# Designing an antibody against a Caldimonas DUF3892 protein

The target is a DUF3892 domain-containing protein from Caldimonas, possibly just one domain of it.

Target sequence: MKEYEITCVTLAEGGTGHEHITHIGNLRGKWQLDLDTAISRIHQQLELFYTVDRHTGEHQYLRIVREEGKRPHLRVRAGGRWKDTLLELPPCNEHCALL

Starting antibody Fv: VH: QVQLVQSGAEVKKPGSSVKVSCKASGGIFEIYLWSWVRQAPGQGLEWMGWIKVLANSTNYAQKFQGRVIITADESSNTAYMELNSLKSEDTAVYYCAKLALYGGDGKSGNDSDAKDIWGQGTMVTVSS VL: DIVLTQTPLSLPVSLGDQASISCRSSQSLDSENGNTYLHWYLQKPGQSPKLLIYKVSNRASGVPDRFSGSGSGTDFTLKISRVEAEDLGVYFCSQTTGDLTTTFGAGTKLELK

Computed backbone of the complex, before any changes:
């Protein structure tokens, strides 16, 4: 499986929650990927996505979350707890090519 | 290297349940797809199902649907397979495994998807 | 479900013989991504199965080059160019679908005459 670091996200206009993330990406790598494609690749055992804990250097993997009343989305889970890490990332920019 | 160690042999009565554990070490537990495969004495291999932790999903062979429950505990790096309503024909060795489902293209020597990992097996005997 | 039919079920050989084992699928194993997820395993007595060949023709790490796999669609073959004592045991083919469902063939026992 190929593993990719996530350093940016794109939210739907007016959205503030994980269910409003529309793209994940990497600013240095200059790419972004639509959320439904990312979910499909995780589910199919093709690709993995992670954030790096700045304190420990630990890779923290994105996991599919399914909640009633919300679209399927991605969150980081580490140490037995759900994290807000993705919502704390900067937005992806115009240099991030859609894959 | 990832290693898989399973719980010990069990003797069960018909109609009861068994829960076999599979502890992974030497790798990142949540990134793999953990499969369960059984083998009756003198018989072939039979896939039972898998768990994908990152996808929060399971998949079961049709034969076992409704009788098998596969779970995972990330805090202990352990997968579990529970088989209910046991019958004598459920007597088998039960393996946990990371199977080579979507292997790499063979161009890289380090693609973990092209490598299988098997537990040692757990003998479950169902007798009256 | 996809059914894999192995022939023969028992294959008696002498050491140094060439051996050939067939695996036939009830439906084509071609996939959208151009890969065919047909694999071969060897199980020696008292051991767990061990991957031998993956995706039709790729040898797993440490597998000698006397093992080769071939085939496409519904018909697949494992060949051993010169059987050695360590090659004796039961050979299984397996397939994995796009939903990651797996099935195994019934096995072929490679044994001495």
């Amino acid at each position: 499986m190929k593993e990719y670091e996530i350093t940016c996200v794109t939210l739907a206009e007016g959205g503030t929650g994980h269910e409003h993330i529309t793209h994940i990406g990497n600013l240095r790598g200059k790419w972004q990927l639509d959320l439904d494609t990312a979910i499909s690749r995780i589910h199919q055992q093709l690709e993995l996505f992670y954030t790096v804990d700045r304190h420990t250097g630990e890779h923290q993997y994105l996991r599919i979350v399914r909640e009633e009343g919300k679209r399927p989305h991605l969150r980081v889970r580490a140490g037995g707890r759900w994290k807000d890490t993705l919502l704390e990332l900067p937005p992806c920019n115009e240099h991030c090519a859609l894959l | 290297q990832v290693q898989l160690v399973q719980s010990g042999a069990e003797v069960k009565k018909p109609g009861s349940s068994v829960k076999v554990s599979c502890k992974a070490s030497g790798g990142i537990f949540e990134i793999y797809l953990w499969s369960w495969v059984r083998q009756a004495p003198g018989q072939g291999l039979e896939w039972m199902g898998w768990i994908k932790v990152l996808a929060n999903s399971t998949n079961y062979a049709q034969k076992f649907q409704g009788r098998v429950i596969i779970t995972a505990d990330e805090s202990s790096n352990t997968a579990y397979m529970e088989l209910n309503s046991l019958k004598s024909e459920d007597t088998a060795v039960y393996y946990c495994a990371k199977l080579a489902l979507y292997g790499g293209d063979g161009k890289s020597g380090n693609d973990s998807d092209a490598k299988d990992i098997w537990g040692q097996g757990t003998m479950v005997t169902v007798s009256s | 479900d996809i059914v894999l039919t192995q022939t023969p079920l028992s294959l008696p050989v002498s050491l140094g013989d060439q051996a050939s084992i067939s695996c036939r699928s009830s439906q084509s194993l071609d996939s959208e991504n151009g890969n065919t997820y047909l694999h071969w395993y060897l199980q020696k007595p008292g051991q767990s199965p061990k991957l031998l060949i993956y995706k039709v023709s790729n040898r797993a790490s440490g597998v000698p080059d006397r093992f080769s796999g071939s085939g496409s669609g519904t018909d697949f073959t494992l060949k051993i160019s010169r059987v050695e004592a360590e090659d004796l045991g039961v050979y299984f083919c397996s397939q994995t679908t796009g939903d990651l469902t797996t099935t195994f063939g019934a096995g072929t026992k490679l044994e001495l005459k």

The site includes loop residue Q45, strand residues L48, Y61, R63 and I64, and nearby H43 and R66. Antibody residues are marked VH or VL and numbered sequentially along each chain; unmarked residues are the target's. All structures and binding effects here are computed estimates, not measurements.

## 1. VH N56Y and VL G98D

Q: What do VH N56Y and VL G98D do to the starting design?

A: Predicted binding is far weaker. VH N56 grazed I64 and R66, and VL G98 grazed Q44. The variant cannot be placed reliably, so neither the added ring nor the added charge can be singled out.

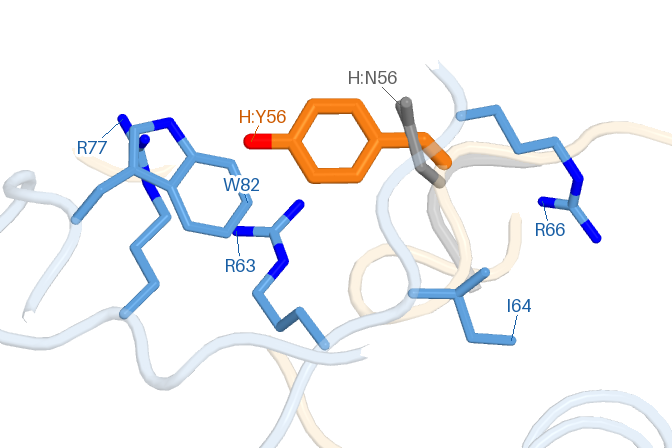
VH N56Y near R63, I64 and R66, with the old side chain gray, the new one orange and target residues blue. The close-ups each come from a single predicted structure, whose polar contacts are dashed; the text counts only contacts that most of the models share.

## 2. VH N56D/D113P

Q: How does VH N56D/D113P fare?

A: Predicted binding is about the same. VH D56, shaped much like asparagine, keeps the light contact with I64 and R66, while VH P113 gives up a marginal one with M1. The starting design remains the current lead.

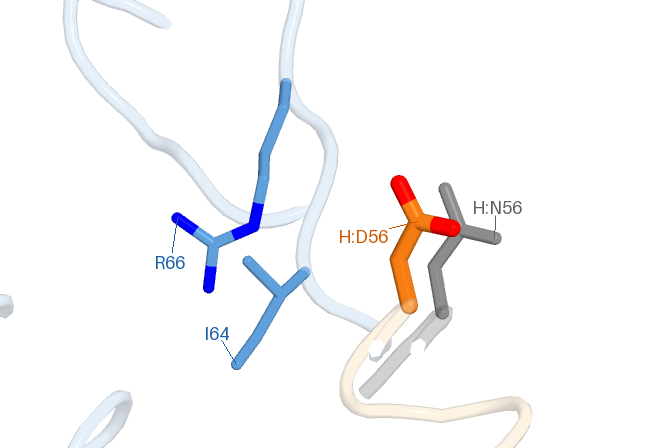
VH N56D beside I64 and R66.

## 3. VH V53G/D113I

Q: What follows from VH V53G/D113I?

A: The pair is predicted to weaken binding greatly, leaving no trustworthy pose. VH V53 only brushed R63, and VH D113 only brushed M1. Glycine may loosen CDR-H2, but its effect is not isolated.

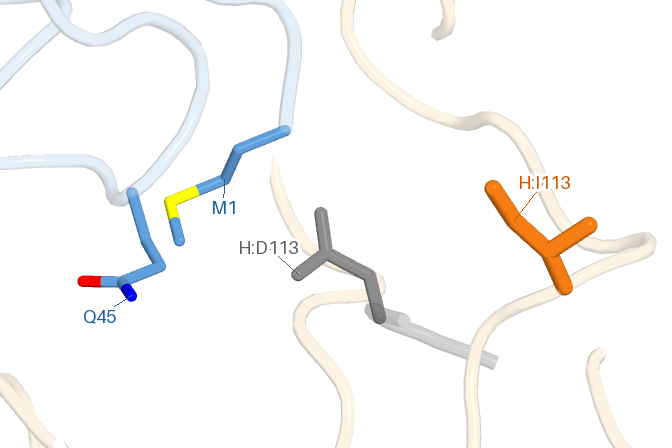
VH D113I near M1 and Q45, overlaid on the earlier pose.

## 4. VH L101N/G103N

Q: What happens with VH L101N/G103N in CDR-H3?

A: Predicted binding is stronger, and this becomes the current lead. Neither position had a steady contact before. Now VH N101 rests against Q45 and hydrogen-bonds to its backbone, and VH N103 meets L46. Small amides plausibly suit a loop with accessible backbone groups.

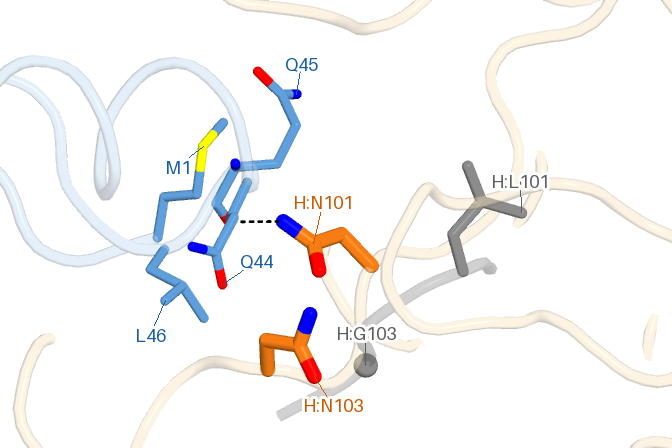
VH L101N/G103N near Q44, Q45 and L46, with the old binder overlaid on the new pose.

## 5. VH V53L

Q: Does VH V53L make a difference?

A: It is predicted to strengthen binding and is carried forward. Leucine, like valine, hardly reaches R63, but neighboring VH L54 gains contact with L48. The benefit may come indirectly, through how CDR-H2 sits.

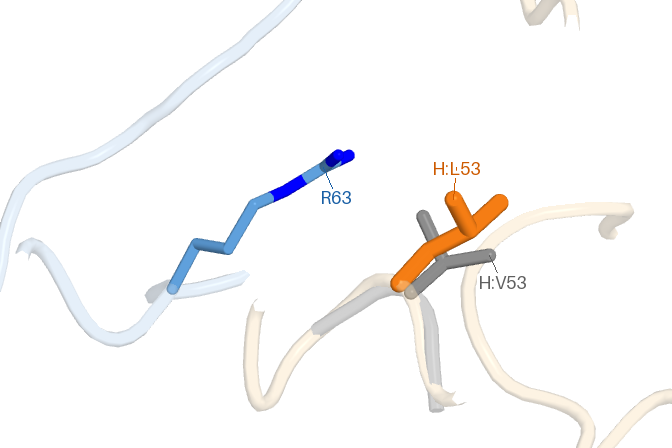
VH V53L beside R63.

## 6. VH E30L/N103P

Q: What is the effect of VH E30L/N103P?

A: Predicted binding weakens, so the pair is dropped. VH L30 presses more closely on Y61 and R63 than glutamate did, and VH Y32 gains M1. Proline keeps the L46 contact but cannot replace VH N103's hydrogen bonds to Q44 and its backbone. Also lost are the VH E74 salt bridge to R77 and packing by VH I28 on Y61 and VH N101 on Q45. These losses seem to outweigh the gains.

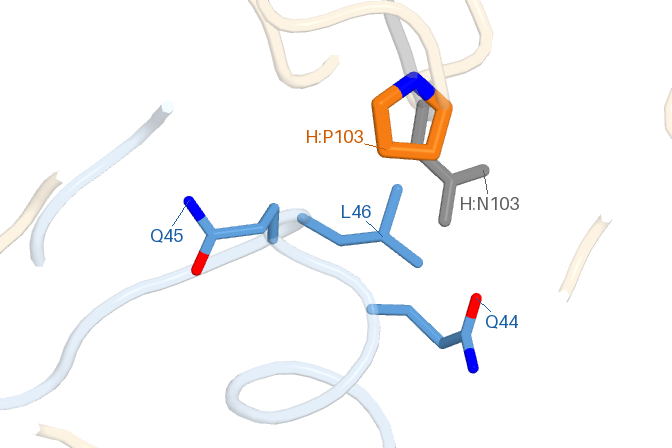
VH N103P beside Q44, Q45 and L46.

## 7. VL T96S/G98L

Q: What about VL T96S/G98L in CDR-L3?

A: The pair is predicted to strengthen binding, making it the current lead. VL position 96 has no steady target contact either way, and VL L98 skims Q44 as glycine did. The contacts do not explain the gain.

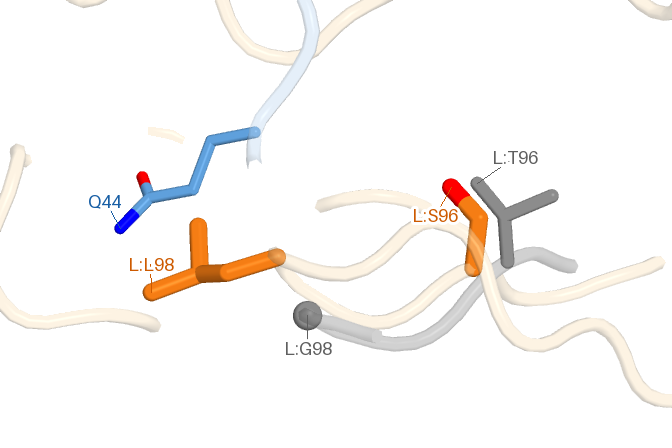
VL T96S/G98L near Q44.

## 8. VH K52F/N110D

Q: How does VH K52F/N110D compare?

A: Predicted binding barely changes, and the current lead stays. VH position 52 trades a hydrogen bond to the H43 backbone for ring packing against Q45. VH D110 loses the asparagine's faint contact with M1.

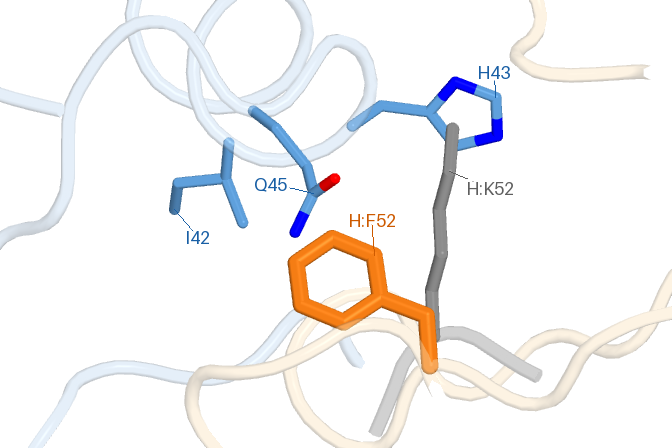
VH K52F near I42, H43 and Q45.

## 9. VH L54Y/N101D

Q: What comes of VH L54Y/N101D?

A: Predicted binding is much weaker, with no reliable pose. VH L54 nestled against L48, Y61 and R63 while pairing backbones with I64, and VH N101 bonded to the Q45 backbone. Tyrosine may be too bulky, and aspartate lacks asparagine's hydrogen-bond donor; either could be responsible.

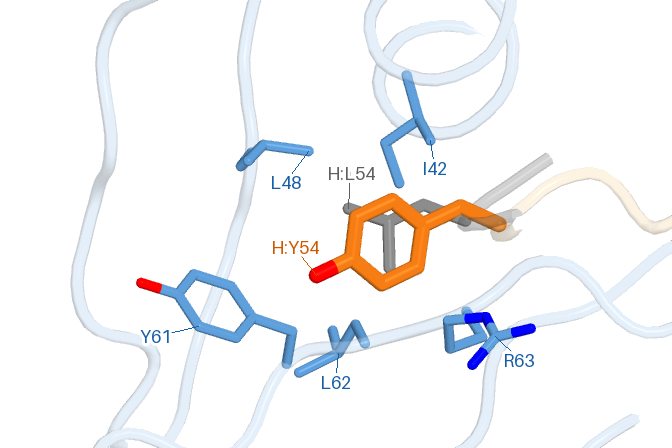
VH L54Y among L48, Y61 and R63.

## 10. VH L54Q/S108H

Q: How does VH L54Q/S108H turn out?

A: It is predicted to weaken binding sharply, and its placement is uncertain. Glutamine puts a polar group where leucine covered L48, Y61 and R63, a plausible cost. Histidine replaces a serine that only grazed K2, though it could contribute too.

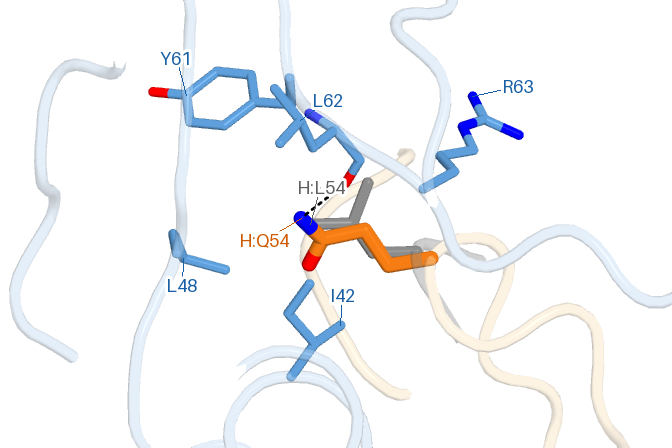
VH L54Q among L48, Y61 and R63.

## 11. VH L53M/N101K

Q: What does VH L53M/N101K do?

A: Predicted binding is weaker, and neither mutation is kept. VH M53 brushes R63 as leucine did, but VH K101 merely skims Q45, losing the backbone hydrogen bond. VL L100 also leaves Q45, while VH E74 gains packing on R77. A looser hold on Q45 is the likely cost.

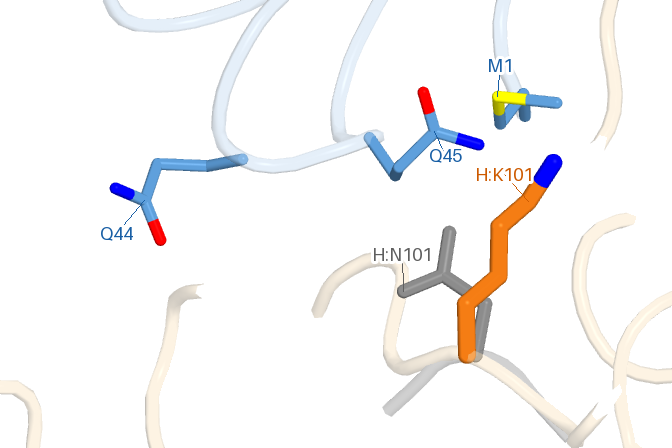
VH N101K near M1, Q44 and Q45.

## 12. VH S108D

Q: Does VH S108D matter?

A: Predicted binding is essentially unchanged. Aspartate could in principle pair with K2, but it touches that lysine only lightly, as serine did. The current lead stands.

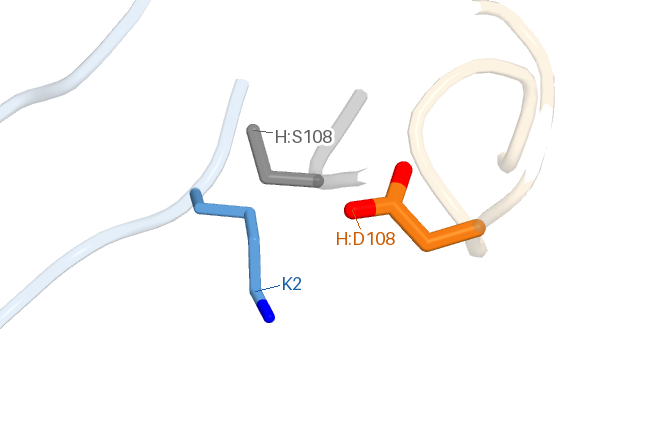
VH S108D near K2, with the old binder overlaid on the new pose.

## 13. VH S108G

Q: And VH S108G?

A: It leaves predicted binding about level and is not kept. The faint K2 contact survives without a side chain, suggesting that serine contributes little in this pose.

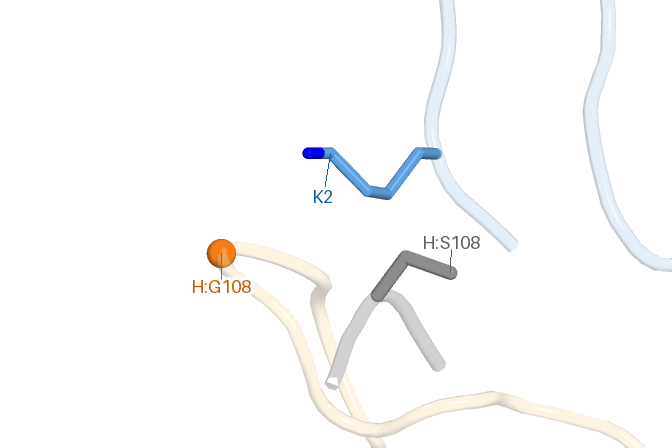
VH S108G near K2, with the old binder overlaid on the new pose.

## 14. VH N101T/G104L

Q: What results from VH N101T/G104L?

A: The pair is predicted to weaken binding and is discarded. VH L104 packs against Q44 and L46, where glycine just grazed L46. VH T101 lies against Q45 without asparagine's backbone bond, and the bonds from VH N103 to the Q44 backbone and VH D113 to the M1 backbone disappear. Extra packing apparently cannot compensate.

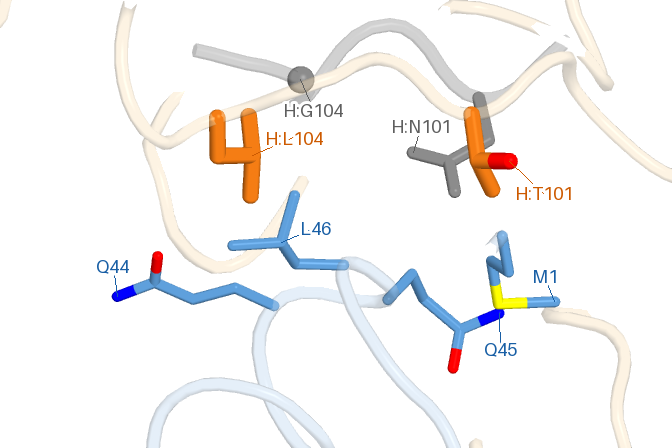
VH N101T/G104L near M1, Q44, Q45 and L46.

## 15. VH Y32R/S57I

Q: How does the antibody respond to VH Y32R/S57I?

A: Predicted binding is far weaker. The pose shifts: VH R32 meets Y61, whereas tyrosine brushed Q45, and VH I57 settles on H43, whereas serine skimmed H43 and R66. VH K52 gains packing on Q45 and VL D99 a hydrogen bond to H43. However, VH I31 leaves L48 and Y61, and VH N56 loses its backbone bond to R66, which may matter more.

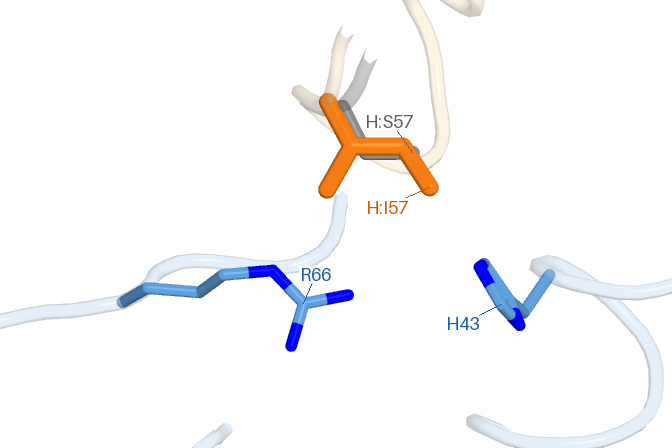
VH S57I beside H43 and R66.

## 16. VH Y32W

Q: What changes with VH Y32W?

A: Predicted binding weakens, so tyrosine stays. Tryptophan adds only a glancing M1 contact to the light one with Q45, and the VH E30 salt bridge to R63 is lost. The larger ring may nudge CDR-H1 out of position.

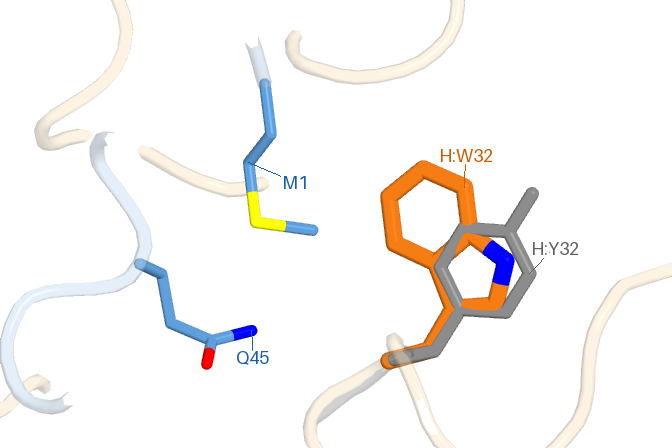
VH Y32W near M1 and Q45.

## 17. VH L54I

Q: What does VH L54I do?

A: Predicted binding holds steady, and the current lead is retained. Isoleucine preserves the contacts with L48, Y61 and R63 and the backbone pairing with I64, and also reaches I42. A hydrophobic side chain of leucine's size appears to fit equally well.

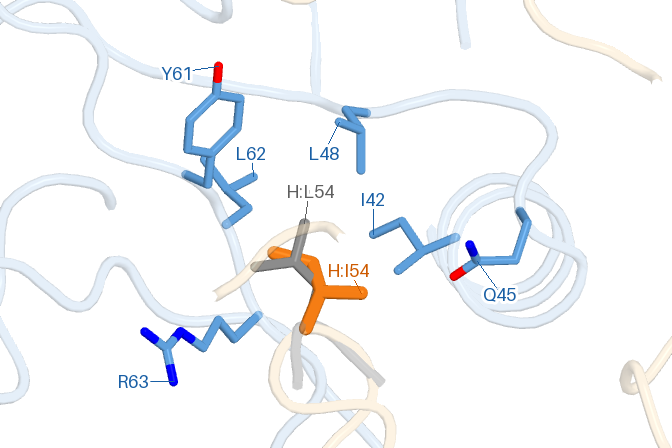
VH L54I among I42, L48, Y61 and R63.

## 18. VH K52F/L54I

Q: What happens when VH K52F/L54I are combined?

A: They are predicted to strengthen binding, and both are kept. VH F52 gives up the H43 backbone bond to lie against M1 and Q45, while VH I54 keeps leucine's contacts. VH N103 switches its backbone partner from Q44 to Q45, and VH S108 now packs and hydrogen-bonds with E3. Neither helped in designs 8 and 17, so they may cooperate, although VH N110D could have masked a benefit in design 8.

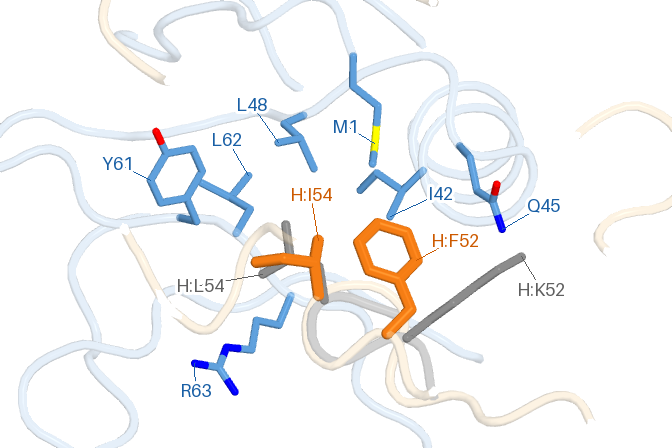
VH K52F/L54I near M1, Q45, L48, Y61 and R63.

## What this target wants

Design 18 is the best overall, with a confidently modelled interface and far stronger predicted binding than the start. It carries VH K52F/V53L/L54I/L101N/G103N and VL T96S/G98L.

Final sequence: VH: QVQLVQSGAEVKKPGSSVKVSCKASGGIFEIYLWSWVRQAPGQGLEWMGWIFLIANSTNYAQKFQGRVIITADESSNTAYMELNSLKSEDTAVYYCAKLANYNGDGKSGNDSDAKDIWGQGTMVTVSS VL: DIVLTQTPLSLPVSLGDQASISCRSSQSLDSENGNTYLHWYLQKPGQSPKLLIYKVSNRASGVPDRFSGSGSGTDFTLKISRVEAEDLGVYFCSQSTLDLTTTFGAGTKLELK

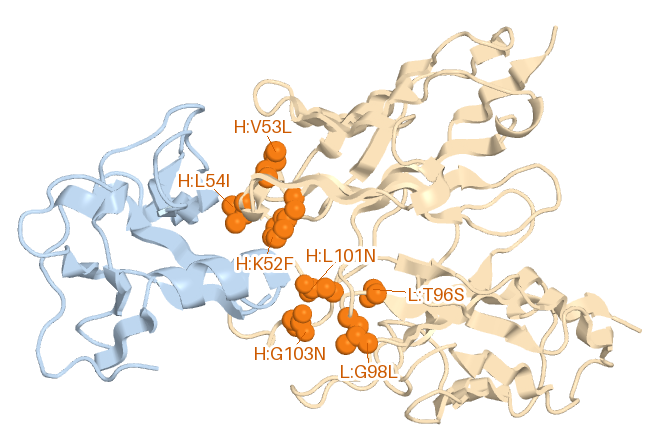
The final complex, with the target pale blue, the binder pale orange and side chains changed from the start as orange spheres.

The predictions favor aliphatic side chains at VH 31 and 54 over L48 and Y61, with CDR-H2 backbone bonds to I64 and R66 and leucine at VH 53. Acidic VH E30 and E74 complement R63, with VH E74 also reaching R77. Around Q45, they favor asparagines at VH 101 and 103 for backbone hydrogen bonds, and phenylalanine at VH 52 when paired with VH I54. VL L100 covers Q44 and Q45, while polar CDR-H3 residues engage M1 and E3.

The predictions disfavor replacing VH Y32 or either of those asparagines, and putting tyrosine or glutamine at VH 54, though most of this evidence comes from paired mutations. They also argue against adding packing at the expense of existing hydrogen bonds and salt bridges across the site.